# Reading a nanobody interface, mutation by mutation

A tyrosine stands on a helix at the heart of this site, offering both an aromatic face for packing and a hydroxyl for hydrogen bonding. It belongs to our target, a DUF4129 domain-containing protein from Chryseobacterium. The binder is a 118-residue nanobody, whose variable loops are CDR1, CDR2 and CDR3.

Target sequence: MKFEKSGDFRSAVRYQFLFVLKKLSDKKLITWNPEKTNKDYVAELQTSHLKNAFYDLSYIFDYVWYGEFTIDEESYIKFKNQYQSFKA

Starting binder: QVQLVESGGGLVQAGGSLRLSCAASGSISSIHDMGWYRQAPGKERELVAAIILSLGVAYYADSVKGRFTISRDNAKNTVYLQMNSLKPEDTAVYYCAALREKFRVDYWGQGTQVTVSS

Predicted structure:
């Protein structure tokens, strides 16, 4: 991914998280709305497995994107592995 | 309840290094993140670095990125903060913090003084 190669892990995290939201919306597991929060999406998911998996992904996203905290490459790789293993 | 005990503070010259430790004990199963905040005189406490215990994902304030590294030893319920290339602006009381959920510190340590002389 372009952002990963340039070291822009903040943008890379955002891109991957938005892709997860798209997958969930396409499968009708959530209703996407720009006014909703990630907490709203956790509440819309029906099973504990999906709730827990999405909560973990959104937790990192909230800090990195909305909190504007910095993530290093080692931690980004761990985050990426979580996103890539996510199953809806 | 959770008890947090910091160690490793001290006096160091600019450009030097220190390593802080924080050991957690008590009802630690509910802790989601552990990390470090700091407070300089006349300022509010601010996040320095934290780690999500279940994932091993670390996050940092921009002011310390590349200079500080947080790590953990889950077997000892301990987190470490390696502080390199220290600057006088890093002078503060450093507090270990534990969070049960994002953006809210539920438990604080007593603090350890870090002083960086020019």
């Amino acid at each position: 991914m372009k952002f990963e190669k340039s070291g822009d892990f903040r943008s890379a995290v955002r891109y991957q998280f938005l892709f997860v939201l798209k997958k969930l919306s396409d499968k009708k597991l959530i209703t996407w709305n720009p006014e909703k929060t990630n907490k709203d999406y956790v509440a819309e998911l029906q099973t504990s497995h999906l709730k827990n998996a999405f909560y973990d992904l959104s937790y990192i996203f909230d800090y990195v994107w909305y909190g504007e905290f910095t993530i290093d490459e080692e931690s980004y790789i761990k985050f990426k592995n979580q996103y890539q293993s996510f199953k809806a | 309840q959770v008890q947090l005990v910091e160690s490793g503070g001290g006096l160091v010259q600019a450009g030097g290094s220190l390593r802080l430790s924080c050991a957690a004990s008590g009802s630690i199963s509910s802790i989601h993140d552990m990390g470090w905040y700091r407070q300089a005189p006349g300022k509010e406490r601010e996040l320095v670095a934290a780690i999500i215990l279940s994932l091993g994902v670390a996050y940092y304030a921009d002011s310390v990125k590349g200079r500080f590294t947080i790590s953990r030893d889950n077997a000892k319920n301990t987190v470490y903060l390696q502080m390199n290339s220290l600057k006088p602006e890093d002078t503060a009381v450093y507090y270990c913090a534990a969070l049960r959920e994002k953006f809210r510190v539920d438990y604080w340590g007593q603090g350890t003084q870090v002083t960086v002389s020019s």

All structures and binding outcomes here are computational estimates, and none has been measured. Numbering is sequential along each chain rather than following an antibody scheme. Every mutation is made in the binder, on the running best. That is initially the starting design, which the prediction cannot place reliably on the target.

## Round 1: Leu55→Phe

For Leu55→Phe, in CDR2, the predicted verdict is destabilizing for binding. An aromatic ring replaces a branched aliphatic side chain, but neither design docks convincingly, so no contact explains the loss.

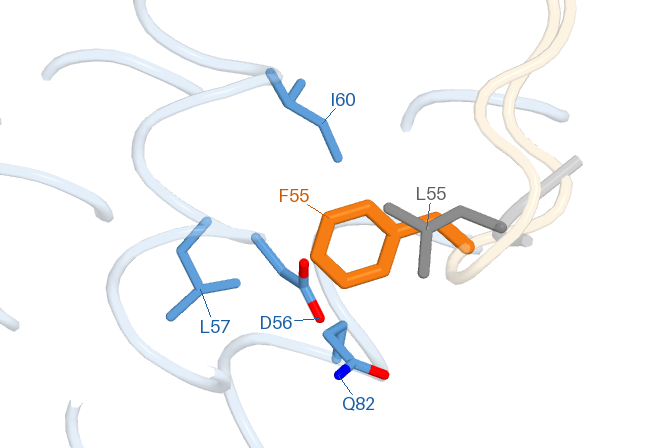
Leu55→Phe near target Asp56, Leu57, Ile60 and Gln82, with the old side chain gray, the new one orange and target residues blue. The close-ups each come from a single predicted structure, whose polar contacts are dashed; only those that persist from model to model count as bonds in the text.

## Round 2: Ala58→Thr

Following Ala58→Thr, also in CDR2, predicted affinity decreases. Threonine adds a branch and a hydroxyl, but the binder's placement remains uncertain and the cause is unclear. Alanine stays.

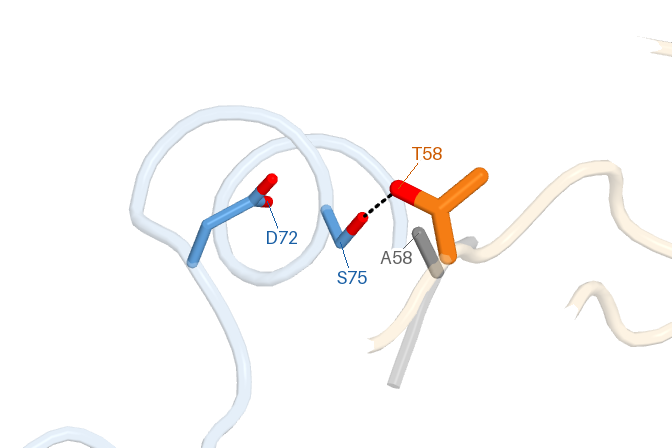
Ala58→Thr near target Asp72 and Ser75.

## Round 3: Ile28→Thr

If Ile28→Thr is applied to CDR1, binding is expected to stay flat. The side chain becomes more polar without the binder settling on the target, so we continue with the starting design.

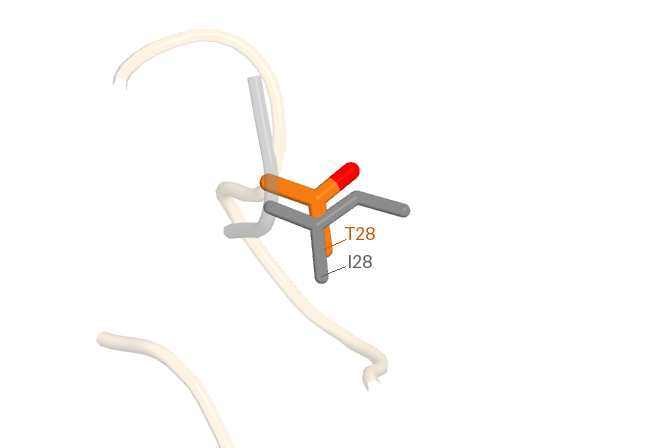
Ile28→Thr, with no target residue close enough to draw.

## Round 4: Ile52→Leu + Leu99→Glu

Next comes Ile52→Leu + Leu99→Glu, and the result is a far tighter predicted binder than the running best. A well-defined complex now emerges. In CDR2, Leu52 rests against target Asp56, Tyr59 and Ile60. In CDR3, Glu99 hydrogen bonds to target Tyr59 and Tyr63.

A carboxylate can accept hydrogen bonds from tyrosine hydroxyls, which the former Leu99 cannot do. Both mutations make chemical sense, but this round cannot divide the credit. The double mutant becomes the running best.

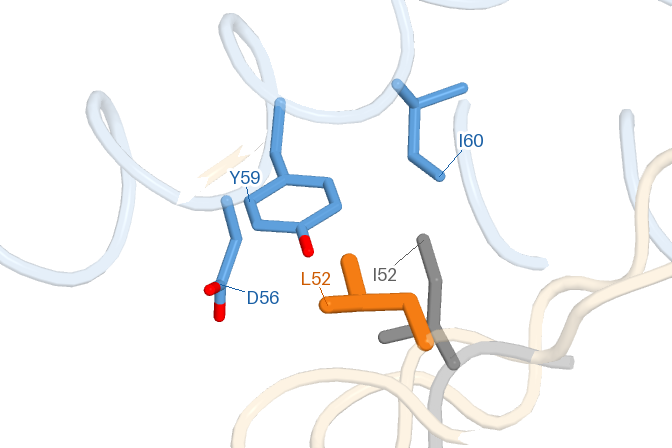
Ile52→Leu beside target Asp56, Tyr59 and Ile60.

## Round 5: Asp33→Ser

The computed verdict on Asp33→Ser, in CDR1, is stabilizing. Aspartate both hydrogen bonds to target Tyr59 and packs against it, while serine retains only the packing.

Why might giving up a hydrogen bond help? Binder Glu99 already engages that tyrosine, and a second carboxylate nearby may cost more in repulsion and lost hydration than it returns. Ser33 is carried forward.

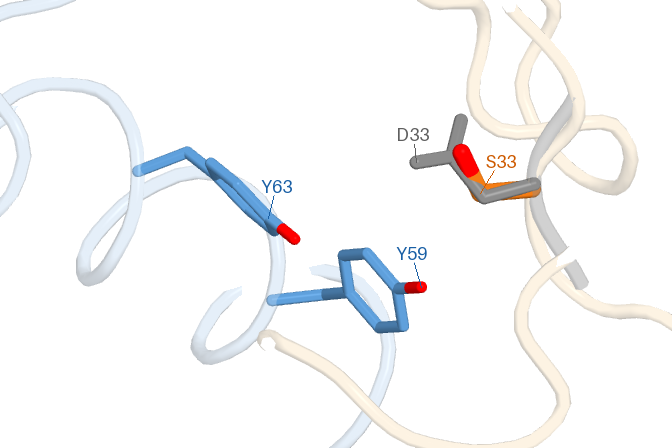
Asp33→Ser beside target Tyr59 and Tyr63.

## Round 6: Leu52→Phe + Leu55→Ile

With Leu52→Phe + Leu55→Ile, modelled affinity falls below that of the running best. Phe52 touches the same target residues as leucine. Leu55 lies against target Asp56 and Gln82, whereas Ile55 exchanges Asp56 for Ile60.

Elsewhere, binder His32 gains a hydrogen bond to target Tyr55, but binder Tyr59 loses touch with target Ile60. The new shapes may unsettle CDR2, though neither can be blamed alone. Both leucines stay.

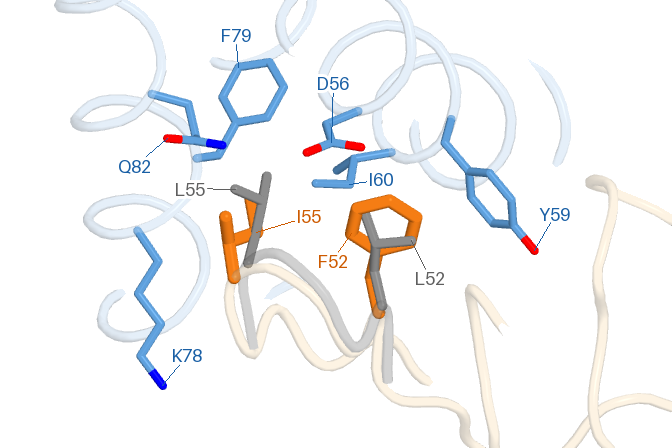
Leu52→Phe + Leu55→Ile among target Asp56, Tyr59, Ile60, Lys78, Phe79 and Gln82.

## Round 7: Leu55→Pro

If we introduce Leu55→Pro, predicted binding goes down sharply. Proline meets target Lys78 and Gln82 but leaves target Asp56, which also loses its packing with binder Leu52 and its hydrogen bond with binder Ser54. Binder Leu47 parts from target Tyr63.

Proline restricts the backbone and may reshape the loop. New contacts from binder Asp62 to target Thr70 and from binder Lys102 to target Tyr63 do not compensate, and the mutation is dropped.

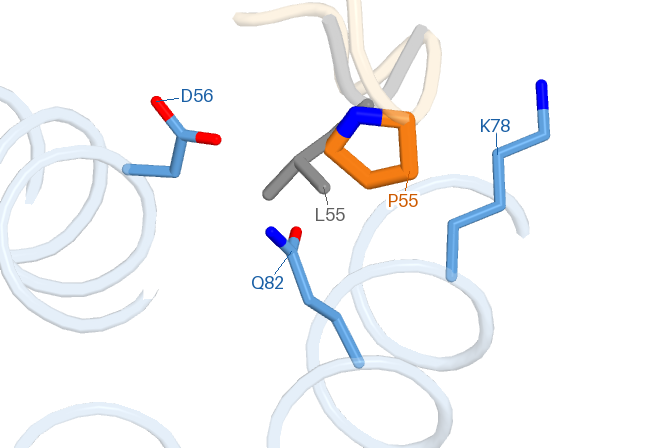
Leu55→Pro near target Asp56, Lys78 and Gln82.

## Round 8: Tyr59→Ser

Here we evaluate Tyr59→Ser, in the binder's CDR2, and obtain a much looser predicted binder. The binder's own Tyr59 nestles against target Ile60, Tyr63 and Phe69, a hydrophobic patch spanning a helix and a loop. With serine, the complex is no longer reliably modelled. A hydroxyl without the ring probably leaves this patch uncovered, so tyrosine stays.

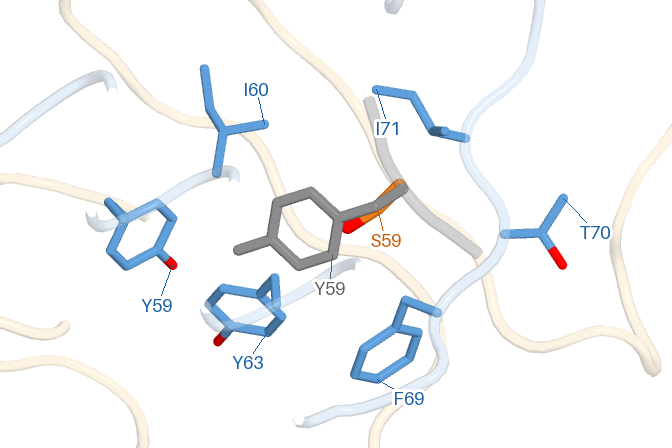
Binder Tyr59→Ser near target Ile60, Tyr63 and Phe69.

## Round 9: Ser54→Ile

Ser54→Ile, in CDR2, is computed to be strongly destabilizing. Serine hydrogen bonds to target Asp56, while the isoleucine variant finds no dependable placement. A bulky nonpolar group cannot donate that bond and may crowd the carboxylate. We keep serine.

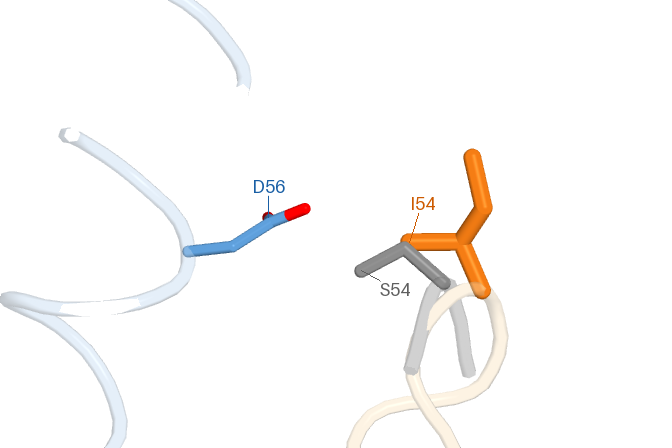
Ser54→Ile near target Asp56, with the variant laid onto the earlier design's pose.

## Round 10: Tyr59→Glu

After Tyr59→Glu in the binder, predicted affinity decreases steeply. The ring's packing with target Ile60, Tyr63 and Phe69 again gives way to an uncertain complex. Glutamate is longer than serine, but its charged tip seems a poor partner for this hydrophobic surface. The running best stands.

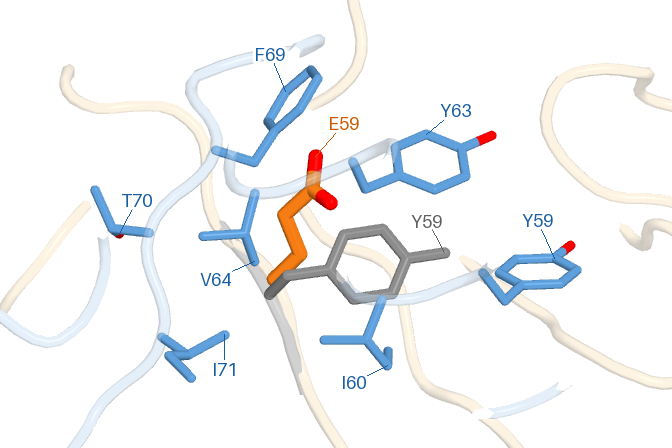
Binder Tyr59→Glu near target Ile60, Tyr63 and Phe69, with the variant laid onto the earlier design's pose.

## Round 11: Lys102→Asn + Phe103→Tyr

Apply Lys102→Asn + Phe103→Tyr to CDR3, and modelled binding stays about level. Lys102 hydrogen bonds to target Ser58, lies along target Tyr59 and Asp62, and forms a salt bridge with that aspartate. Asn102 has instead a backbone hydrogen bond to target Tyr55.

Phe103 packs against target Asp62 and Tyr63, with a backbone hydrogen bond to the latter. Tyr103 packs against target Tyr59 and Tyr63 and hydrogen bonds to target Asp62. Binder Tyr59 also gains packing and a hydrogen bond with target Tyr59. Gains and losses apparently balance, and the pair is not adopted.

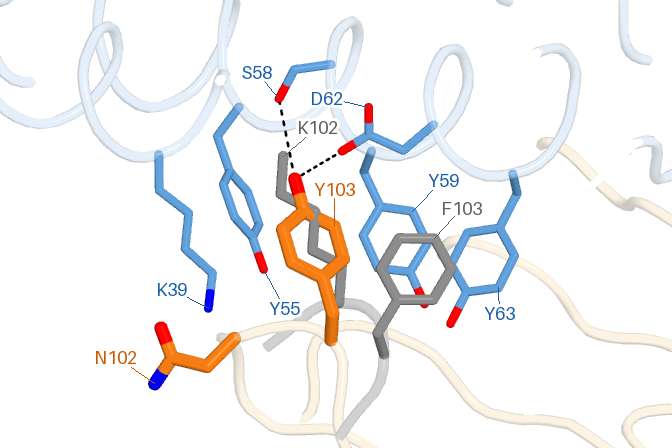
Lys102→Asn + Phe103→Tyr near target Tyr55, Ser58, Tyr59, Asp62 and Tyr63, with the old binder laid onto the new pose.

## Round 12: Leu52→Ile

This round examines Leu52→Ile, which yields a far looser binder in the prediction. Isoleucine still touches target Tyr59 and Ile60 but misses Asp56, and binder Tyr59 loses its contact with target Ile60.

This reversal isolates half of round 4 and shows that Leu52 matters in its own right. The two side chains are isomers, so shape is the likely reason: isoleucine branches closer to the backbone. Leucine remains.

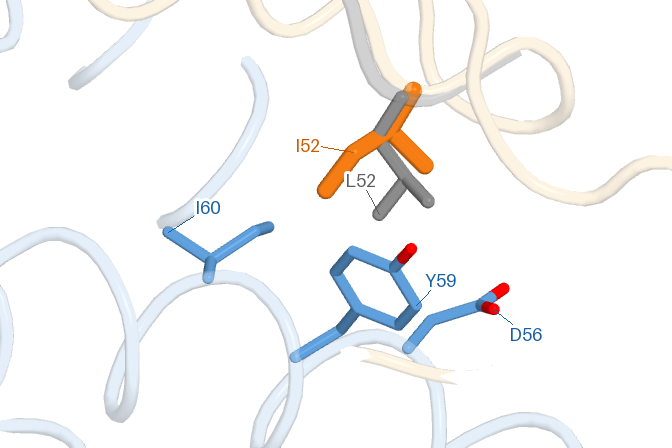
Leu52→Ile beside target Asp56, Tyr59 and Ile60.

## Round 13: Leu55→Ser

The predicted verdict for Leu55→Ser is severely destabilizing. Serine keeps contact with target Gln82 and adds a hydrogen bond to it, but no longer reaches target Asp56. That bond seems a poor exchange for leucine's nonpolar bulk, and serine is set aside.

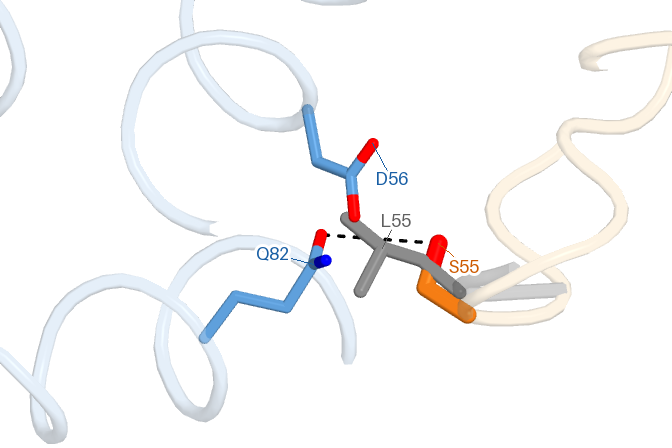
Leu55→Ser near target Asp56 and Gln82.

## Round 14: Arg100→Leu

Following Arg100→Leu, in CDR3, computed affinity is maintained. Either residue only grazes target Tyr55, which probably explains why removing a charge matters so little. Arginine is retained.

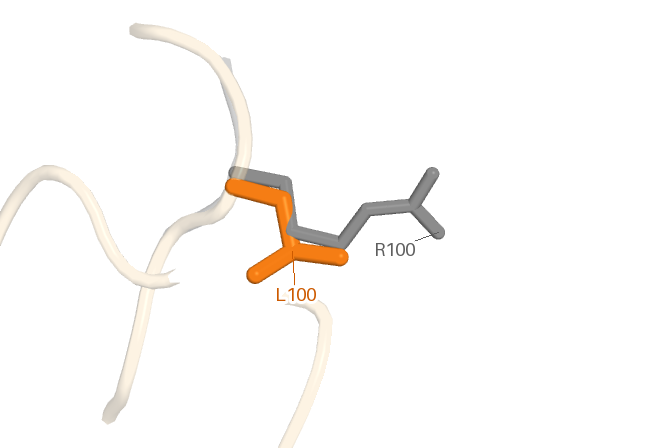
Arg100→Leu, with no target residue close enough to draw.

## Round 15: Leu55→Val

If Leu55→Val is made, binding is predicted to go down. Valine touches target Gln82 but not Asp56. The loss is milder than with serine, suggesting that nonpolar character helps, while leucine's length and shape let it span both target residues. Leucine stays.

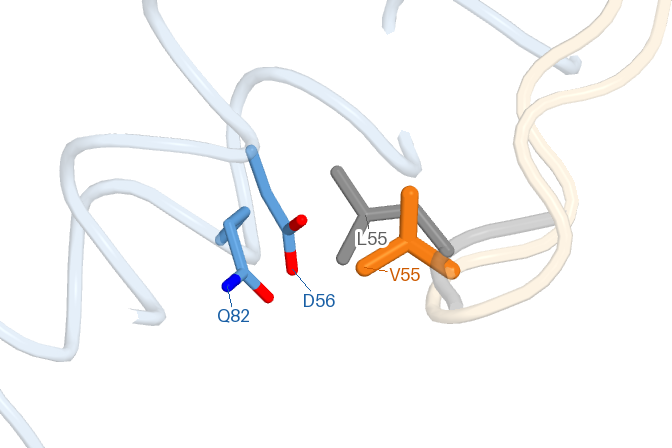
Leu55→Val near target Asp56 and Gln82.

## Round 16: Tyr59→Asp

We turn to Tyr59→Asp in the binder, and the outcome is a much weaker predicted binder than the running best. As with serine and glutamate, removing the ring from target Ile60, Tyr63 and Phe69 leaves no trustworthy complex. Short and charged, aspartate presumably cannot cover the patch, and it is discarded.

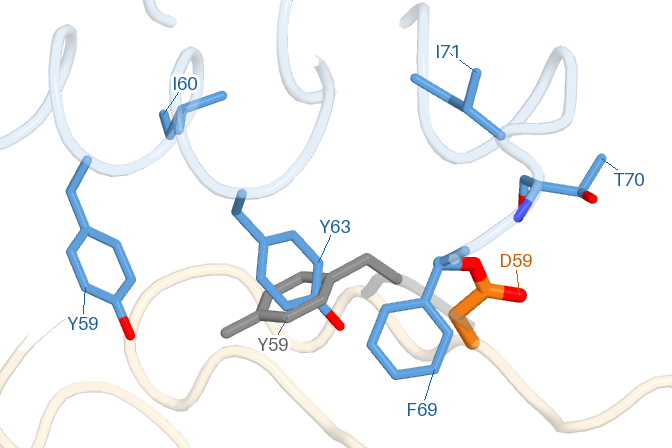
Binder Tyr59→Asp near target Ile60, Tyr63 and Phe69.

## Round 17: Leu55→His + Tyr59→Trp

Leu55→His + Tyr59→Trp is, by computation, destabilizing for binding. His55 packs with and hydrogen bonds to target Gln82 but gives up Asp56. Trp59 keeps target Tyr63 and Phe69, trading Ile60 for target Tyr59, while binder Ala61 loses contact with target Phe69.

The complex remains well defined, consistent with an aromatic ring being useful at binder position 59. The loss cannot be assigned to either mutation, and neither is kept.

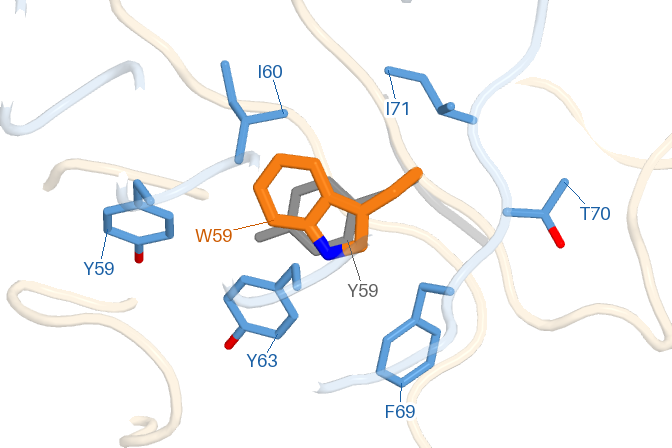
Binder Tyr59→Trp near target Tyr59, Ile60, Tyr63 and Phe69.

## Round 18: Lys102→Pro

With Lys102→Pro, predicted affinity for the target increases. Proline surrenders the salt bridge to target Asp62 and the hydrogen bond to target Ser58, but packs against target Tyr59, Asp62 and Tyr63.

Its neighbors gain contacts too. Binder Arg100 makes a backbone hydrogen bond to target Tyr55, while binder Glu101 makes one to target Tyr59 and forms a salt bridge with target Lys39. Proline may hold CDR3 in a shape that suits the helix. The mutation is kept.

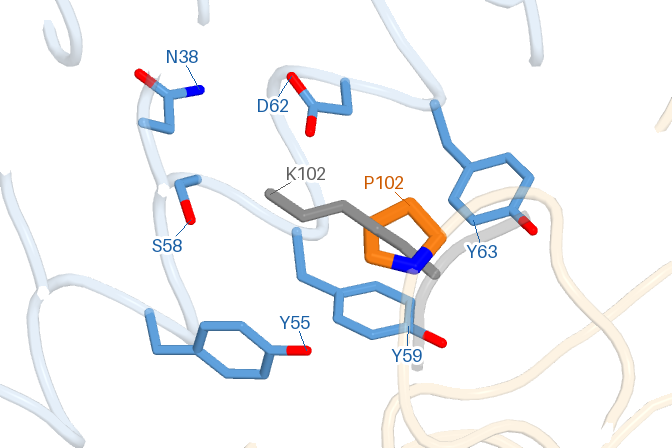
Lys102→Pro near target Tyr55, Ser58, Tyr59, Asp62 and Tyr63.

## What this target asks of a binder

The best design overall carries Asp33→Ser + Ile52→Leu + Leu99→Glu + Lys102→Pro. It has a confidently modelled interface and is predicted to bind far better than the start.

Final binder: QVQLVESGGGLVQAGGSLRLSCAASGSISSIHSMGWYRQAPGKERELVAAILLSLGVAYYADSVKGRFTISRDNAKNTVYLQMNSLKPEDTAVYYCAAEREPFRVDYWGQGTQVTVSS

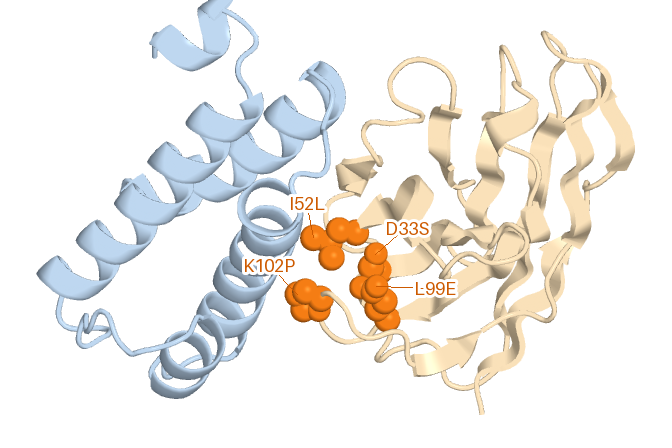
The final complex, with the target pale blue, the binder pale orange and side chains that differ from the start as orange spheres.

Around target Tyr59 and Tyr63, the predictions favor close packing with well-placed hydrogen bonds. Binder Glu99 bonds to both tyrosines, although its contribution is never tested alone. Small, neutral Ser33 is preferred to aspartate, and compact Pro102 to lysine.

Over target Ile60, Tyr63 and Phe69, they favor an aromatic ring, supplied by binder Tyr59. Around target Asp56, they favor a small hydrogen bond donor at binder position 54, flanked by leucines at 52 and 55, the latter also reaching target Gln82. Framework residues Leu47 and Ala61 add packing against target Phe69 but are not varied.

The predictions argue against small polar or acidic residues at binder position 59, isoleucine at 52 or 54, and proline or shorter side chains at 55. On this surface, they tend to favor a side chain that fits over one that merely adds a hydrogen bond.